Minibinder design against a Flavobacteriaceae M28 family peptidase

The target is a peptidase of family M28 from Flavobacteriaceae, possibly a single domain of it.

Target sequence: MKSTLFLIPSFILLSLFELEAQVDPVFLEEMLPFQKEVIAKLCGKSEISNGMFLTQRASPEEREITAGYLSNSLTAIGWKLENHHYKATNGNPFLDLILEPMQGINVAAVLPATILSDTYVVFGSHYDTERGSPGAIDNATGIALCLSVARQLKQLENRKFNFMLVFFDQEEDNEVGSRAYAKMLKTTQKNIHSVHTIDMVGWDNDNNKGVELELPAPELERLYNSVAQQLKIPVYRTKVSSSDHKSFIDQGFKALGISEEYVKRDSTPYYHTPKDTYDTVNFEYLSDTSYFIFNVFKTLLQ

Starting binder sequence: MDELIRRFKRFLRRSVEAGLDTREGRRRLRRGILAQADEFEREGDRDDDDEDAESKRVFARQARELRATLSDGDIRRIRNYF

Folding the sequences together gives this model.
């Protein structure tokens, strides 16, 4: 009986290792209950706090309650709060004279690198809604994604960058919250590697798992395409500028927006309406997209 | 200047109370801003010796600029303030 020693080429071993590192069914299973709870609280399906249901996140009081919930959620997952209070204009100085300055709270938190670092990767989503909308897809899905990714980043043994997670206030008022935050980062001259904003990731009728990259900096587009190819997720570059990524692009940061297939016409038909409810959310798509974004950040860190 | 601000703010409040969630309501707001601007300009022109005359003309110009650049975000801000 002849025994044959078979040597596996190093290239094949590296390919097998990479495939195994991309698949984590436990990650997906643990994420779903958490994301369902977060979105239920944010869109009025369950209590956001003791005895309180919010069916929109639009008024100053509703946004303040939401900011409290998000702050507590970030603390509970071990991130260090650095909330940003602002008074700003949405670009109309005459309205600033007539009305009180717009005020808000960008709920922000930091997860330190595991080594000495002065460099930050920023990601986030807006937390306000259009008036009259429960905002389950726009944008509780972005919030749930960000919180899920934040939990998993905390578990990594090695992080060469600091992470900054920001939940932007008043995006529905011409991105005034993210504009204020981007100006603050520029003025304080923090070293920002890149900015990743998520807006609407809850709709996928054709089940292709497709994701749009909005105005992506070229380096970020290459990074997202590389990870998307490994995960077999279609990605599409678009020129959509109507979200928080534009605030950071305008200040010269490397940035992009991430969304469901808005330009490709596979996006929620309930955008900015009372029907943007919990029951319209595709939680499997949300969790798949969350896994995609986590792997993008994992790639950046390594 | 404080009185001009109060007058324009009262106009905005009435516009919100009449409804800004419709195309008709938004058109009414845009026309109303011009009407306010015209009134302030007429007041400034009526008495050039009034110590507020130039302030009224400046306010009228600013109101016209608001109308010309009025965005959906500006309308939401007005609606949500009241």
């Amino acid at each position: 009986m002849k025994s044959t020693l078979f040597l596996i080429p190093s290239f094949i071993l590296l390919s097998l290792f990479e495939l195994e590192a991309q698949v984590d069914p436990v990650f997906l299973e643990e994420m779903l209950p958490f994301q369902k709870e977060v979105i239920a609280k944010l869109c009025g399906k369950s209590e956001i706090s003791n005895g309180m249901f919010l069916t929109q996140r639009a008024s100053p009081e509703e946004r303040e309650i939401t900011a409290g919930y998000l702050s507590n959620s970030l603390t509970a997952i071990g991130w260090k709060l650095e909330n940003h209070h602002y008074k700003a204009t949405n670009g109309n100085p005459f309205l600033d004279l007539i009305l009180e300055p717009m005020q808000g709270i960008n709920v922000a938190a930091v997860l330190p690198a595991t080594i000495l670092s002065d460099t930050y990767v920023v990601f986030g989503s807006h937390y306000d809604t259009e008036r009259g909308s429960p905002g389950a897809i726009d944008n509780a899905t972005g919030i749930a994604l960000c919180l899920s990714v934040a939990r998993q980043l905390k578990q990594l043994e090695n992080r060469k960058f600091n992470f900054m997670l920001v939940f932007f206030d008043q995006e529905e008022d011409n991105e005034v919250g993210s504009r204020a935050y981007a100006k603050m980062l520029k003025t304080t001259q923090k070293n920002i590697h890149s900015v990743h904003t998520i807006d609407m990731v809850g709709w996928d009728n054709d089940n292709n798992k497709g994701v749009e990259l909005e105005l992506p900096a070229p380096e970020l587009e290459r990074l997202y395409n590389s990870v998307a190819q490994q995960l077999k997720i279609p990605v599409y570059r678009t020129k959509v500028s109507s979200s928080d990524h534009k605030s950071f692009i305008d200040q010269g940061f490397k940035a992009l927006g991430i969304s469901e297939e808005y330009v490709k016409r596979d996006s929620t038909p309930y955008y900015h309406t009372p029907k943007d409810t919990y029951d319209t959310v595709n939680f499997e798509y949300l969790s798949d997209t969350s896994y995609f974004i986590f792997n993008v950040f994992k790639t950046l860190l390594q | 200047m404080d009185e001009l601000i109060r007058r324009f703010k009262r106009f905005l409040r009435r516009s919100v109370e009449a409804g800004l969630d419709t195309r008709e309501g938004r058109r009414r707001l845009r026309r109303g801003i011009l009407a306010q601007a015209d009134e302030f300009e007429r007041e400034g022109d009526r008495d050039d010796d009034d110590e507020d005359a130039e302030s009224k003309r400046v306010f009228a110009r600013q109101a016209r600029e608001l109308r010309a650049t009025l965005s959906d975000g500006d309308i939401r801000r007005i609606r949500n303030y009241f």

All structures and binding effects here are computed predictions, not experimental findings.

The first variant changes the binder's glycine 73 to alanine, aspartate 74 to arginine and isoleucine 78 to leucine, all in helix 4. With these included, the binder is predicted to fall far short of the starting design. Originally Asp74 hydrogen bonds to target Asn92, and Ile78 rests against target Leu95. The variant cannot be placed reliably on the target, and no single change can be blamed.

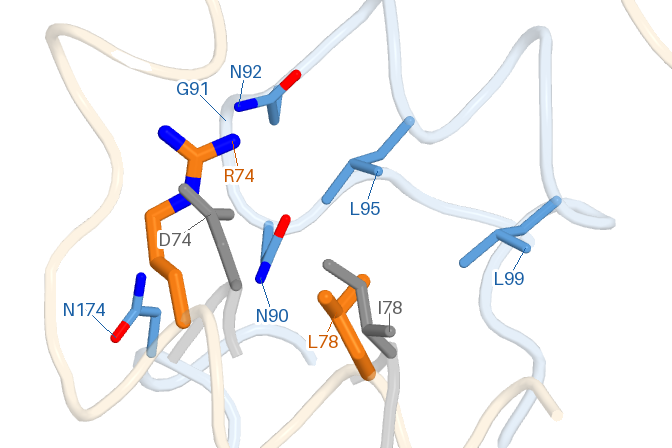
Aspartate 74 to arginine and isoleucine 78 to leucine, overlaid on the earlier pose, with old side chains gray, new ones orange and target residues, including Asn92 and Leu95, blue. In every panel, a dashed line is a polar contact in that particular model; the text follows the consensus of the predictions, so the two can differ.

Changing aspartate 74 to threonine yields a tighter predicted binder. Threonine gives up the hydrogen bond to target Asn92 and only grazes Leu95. Binder Phe59 gains contact with target Leu97, while binder Arg77 loses its salt bridge to Asp96. These contacts do not readily explain the gain. This variant becomes the running best.

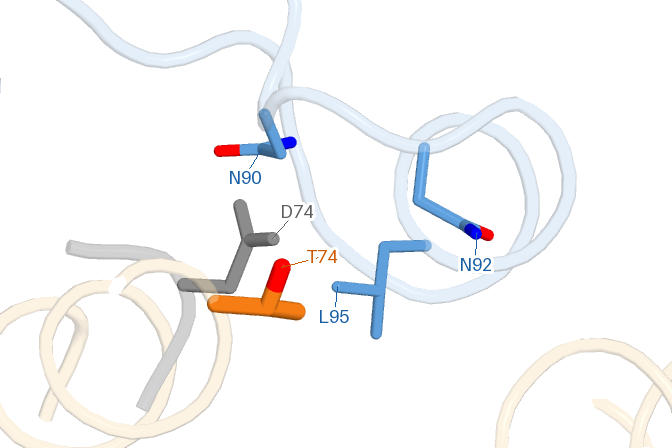
Aspartate 74 to threonine, with target Asn90, Asn92 and Leu95.

Changing isoleucine 5 to tyrosine, phenylalanine 59 to methionine and asparagine 80 to histidine is a large predicted loss for binding. In the running best, Ile5 and Phe59 cover a hydrophobic patch formed by target Phe94, Leu97 and Ile98, and Asn80 hydrogen bonds to target Asp173. No dependable pose emerges, and disruption at either site could be responsible.

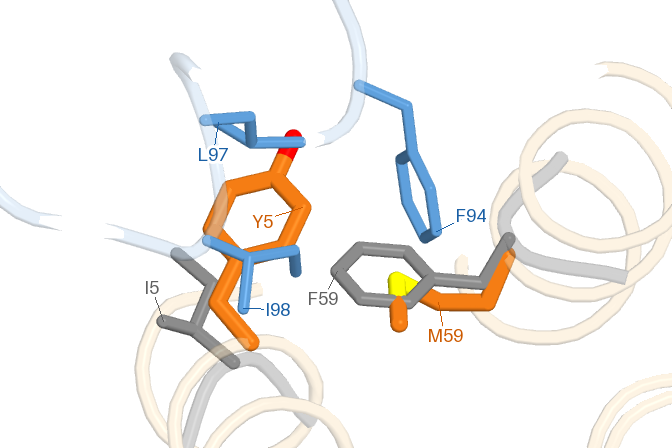
Isoleucine 5 to tyrosine and phenylalanine 59 to methionine, overlaid on the earlier pose beside target Phe94, Leu97 and Ile98.

According to the prediction, the leucine 66 to phenylalanine variant binds better than the running best. This helix 3 position already touches target Phe94 and Leu95, and the ring extends its reach to Asn92. Binder Arg77 also gains a hydrogen bond to target Asn90. The larger, flat side chain probably covers this surface more completely, and Phe66 is carried forward.

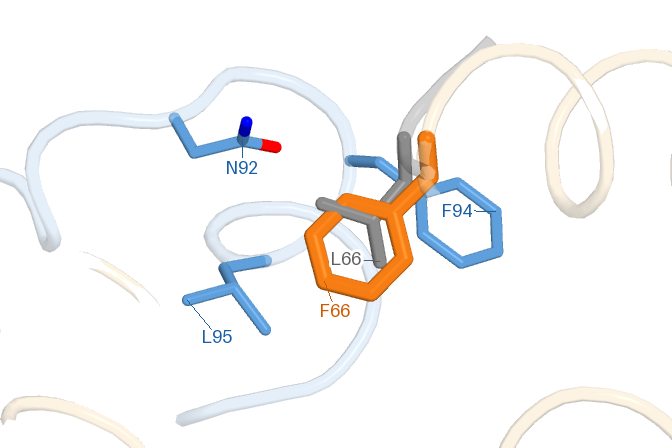
Leucine 66 to phenylalanine, with target Asn92, Phe94 and Leu95.

Changing methionine 1 to leucine, glycine 73 to phenylalanine and threonine 74 to aspartate renders the binder more potent in the model. Position 1 makes no lasting target contact either way. Phe73 reaches target Asn174 where glycine offered nothing, and Asp74 restores the hydrogen bond to Asn92. The helix 4 changes are the likelier contributors, though neither is isolated here. All three enter the running best.

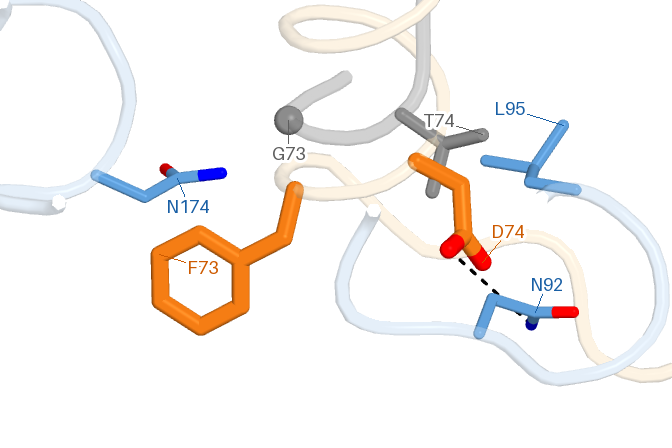
Threonine 74 to aspartate and glycine 73 to phenylalanine, with target Asn92, Leu95 and Asn174.

The glutamine 62 to leucine variant is expected to bind far less strongly. Gln62, in helix 3, lies against target Phe94. Leucine might seem a natural partner for that ring, yet the model finds no convincing complex. Its branched shape or lack of a polar tip may be unsuitable here.

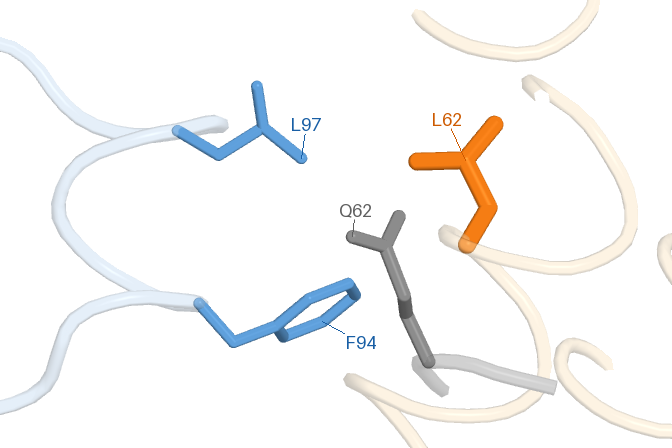
Glutamine 62 to leucine, overlaid on the earlier pose beside target Phe94 and Leu97.

With alanine 63 to leucine, phenylalanine 66 to isoleucine and aspartate 74 to histidine, the binder is predicted to badly underperform the running best. Leu63 still meets target Phe94, but Ile66 no longer reaches Asn92, and His74 trades the Asn92 hydrogen bond for contact with Gly91. Binder Phe8 also loses Phe94. Coverage of the patch seems to suffer, though the changes cannot be separated.

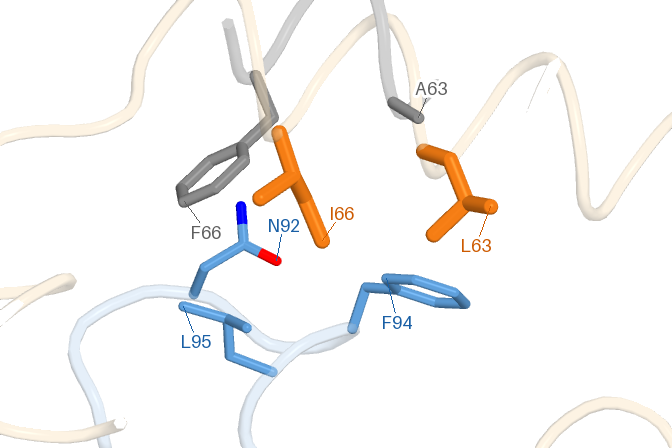
Phenylalanine 66 to isoleucine and alanine 63 to leucine, with target Asn92, Phe94 and Leu95.

Aspartate 74 to isoleucine, applied alone, yields a much looser predicted binder. Isoleucine keeps neither the hydrogen bond to target Asn92 nor the contact with Leu95. Binder Phe73 leaves Asn174, and Arg77 shifts from Asn90 and Leu95 toward Glu130 and Glu172. Threonine also lacked the hydrogen bond and did well earlier, so the broader preference may be for a small polar residue.

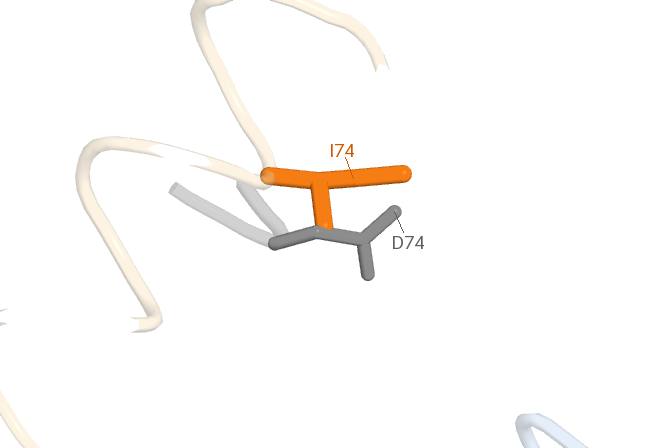
Aspartate 74 to isoleucine, with the old binder overlaid on the new pose and no target residue near enough to show.

Reverting phenylalanine 66 to leucine is a large loss for predicted binding. Without the ring against target Asn92, Phe94 and Leu95, the binder's placement becomes uncertain. This supports the value of Phe66, although earlier designs did dock with leucine, so the size of the effect seems to depend on context.

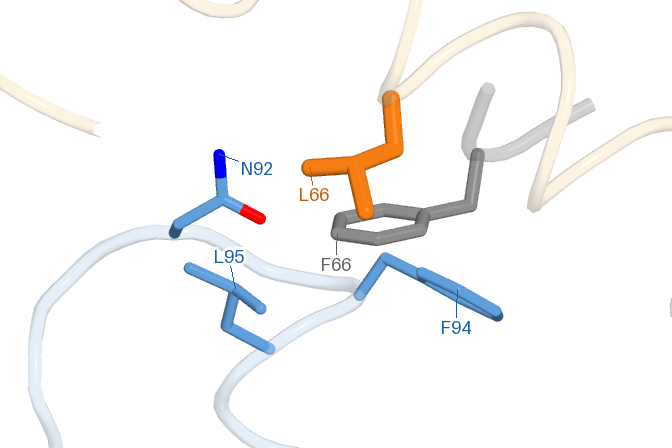
Phenylalanine 66 to leucine, with target Asn92, Phe94 and Leu95.

The prediction has the phenylalanine 73 to asparagine variant binding far worse than the running best. Asparagine still touches target Asn174, but binder Arg77 swaps its salt bridge with Asp173 for one with Asp96. The broad ring may help seat helix 4 against this target loop in a way that a small amide cannot.

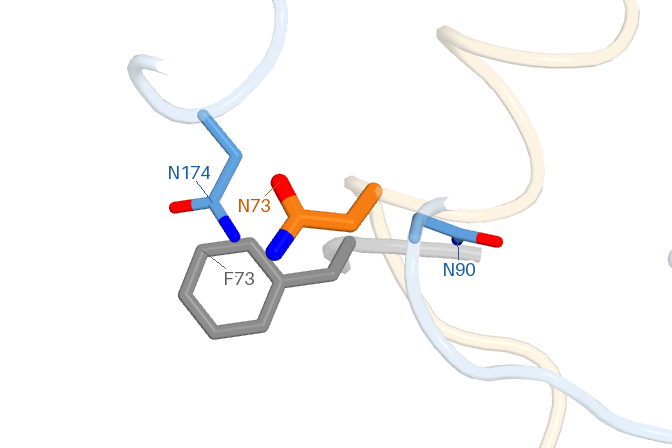
Phenylalanine 73 to asparagine, with target Asn90 and Asn174.

Lysine 9 to glutamine makes the binder neither more nor less potent in the model. Lys9, in helix 1, only brushes target Ile98, whereas glutamine hydrogen bonds to its backbone. A bond at the rim may merely replace one with water. Lys9 stays.

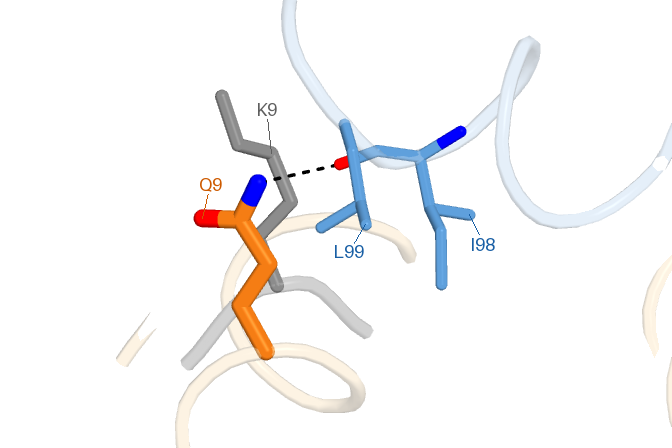
Lysine 9 to glutamine, with target Ile98 and Leu99.

The glutamine 62 to arginine variant is expected to bind about as strongly as the running best. Arginine preserves the contact with target Phe94. Like glutamine, and unlike leucine, it has an unbranched stem and a polar end, which may be what this position needs. Gln62 is retained.

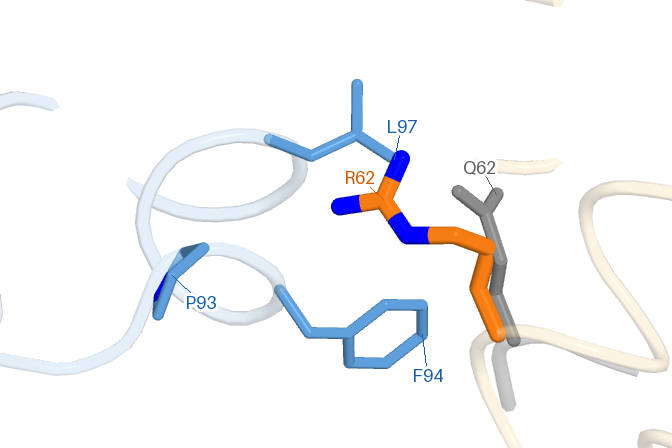
Glutamine 62 to arginine, with target Pro93, Phe94 and Leu97.

With aspartate 74 to leucine, arginine 76 to tryptophan and tyrosine 81 to asparagine, the binder is predicted to trail the running best by a wide margin. The changes remove the hydrogen bond partner of target Asn92, a positive charge near Glu172 and Asp173, and a ring lying against Leu99 and Glu100. The variant has no trustworthy pose, and any of the three could contribute.

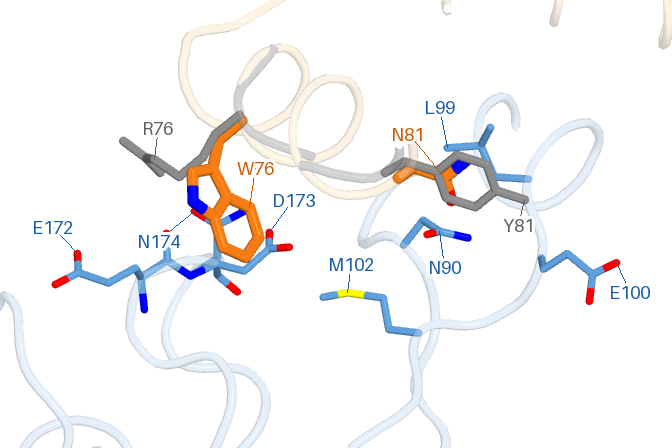
Arginine 76 to tryptophan and tyrosine 81 to asparagine, overlaid on the earlier pose near target Leu99, Glu100, Glu172, Asp173 and Asn174.

Changing phenylalanine 82 to tyrosine yields a far looser modelled binder. The terminal Phe82 sits against target Leu99, while tyrosine only skims Leu99 and Arg131. The added hydroxyl may keep the ring from settling onto its nonpolar partner.

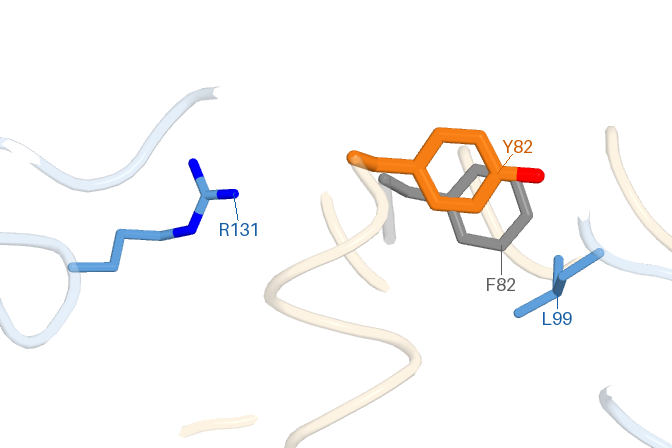
Phenylalanine 82 to tyrosine, with target Leu99 and Arg131.

Isoleucine 78 to leucine, this time alone, is a predicted gain for binding. Leucine actually makes less contact with target Leu95, while binder Phe73 picks up Gly91. The benefit may be indirect, since leucine favors helices more than isoleucine does and could help helix 4 settle. Its presence in the first variant therefore need not explain that loss. Leu78 joins the running best.

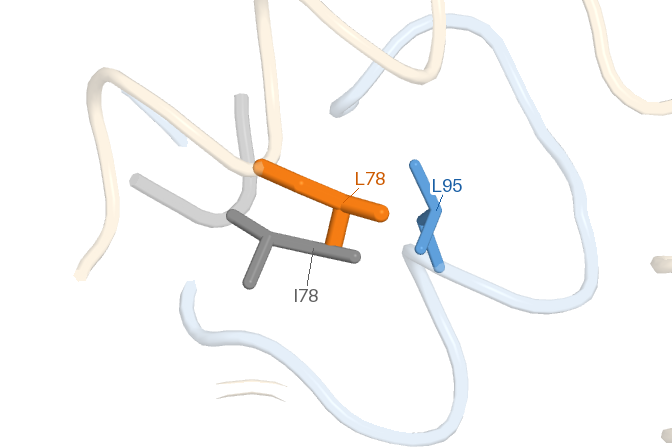
Isoleucine 78 to leucine, with target Leu95.

According to the prediction, the phenylalanine 73 to tyrosine variant binds much like the running best. Both rings lie against target Gly91 and Asn174, and both residues keep a backbone hydrogen bond to Asn174. Tyrosine adds a hydrogen bond to Arg179 without evident benefit, suggesting that the ring matters most. Phe73 stays.

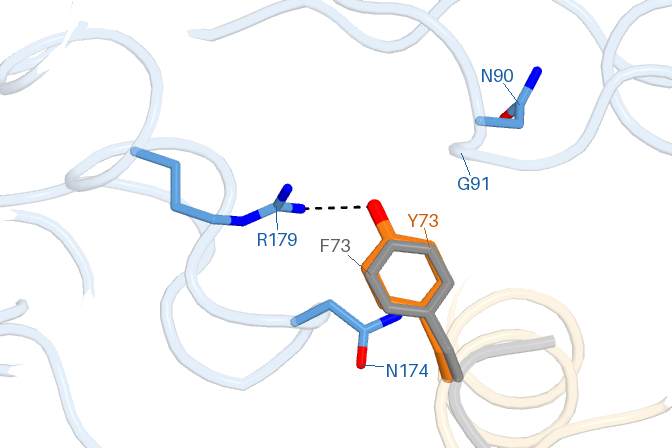
Phenylalanine 73 to tyrosine, with target Asn90, Gly91, Asn174 and Arg179.

The best design overall carries Leu1, Phe66, Phe73 and Leu78, with Asp74 restored. It is predicted to bind far better than the start, and its interface is modelled with confidence.

Final binder sequence: LDELIRRFKRFLRRSVEAGLDTREGRRRLRRGILAQADEFEREGDRDDDDEDAESKRVFARQAREFRATLSDFDIRRLRNYF

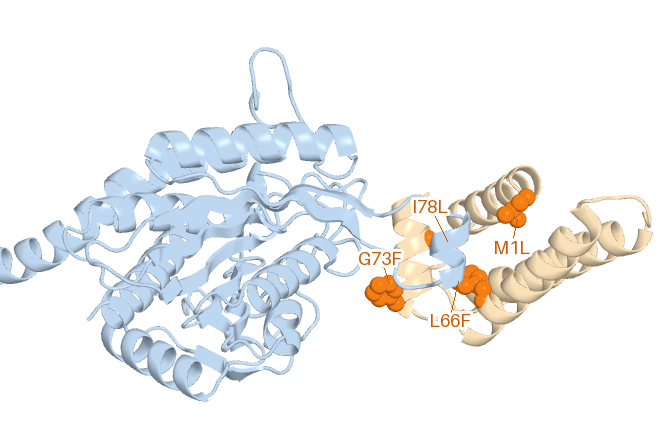
The final complex, with the target pale blue, the binder pale orange and side chains that differ from the start as orange spheres.

The predictions favor a binder that covers target Phe94, Leu95, Leu97, Ile98 and Leu99 with nonpolar side chains. Binder Ile5, Phe8, Phe59, Ala63, Phe66, Tyr81 and Phe82 provide that cover, though not all were tested individually. Phenylalanine is preferred over leucine at 66 and over tyrosine at 82. Position 62 accepts glutamine or arginine, and leucine is favored over isoleucine at 78.

Against the target's loops, the predictions favor phenylalanine or tyrosine at binder position 73, beside Gly91 and Asn174, and a small polar residue at 74, where aspartate bonds to Asn92. Binder Arg77 and Arg79 pair with target Asp173 and Glu130 in the final model. They disfavor leucine at 62, isoleucine at 74 and asparagine at 73, and the extra hydrogen bonds from glutamine at 9 or tyrosine at 73 bring no clear predicted gain.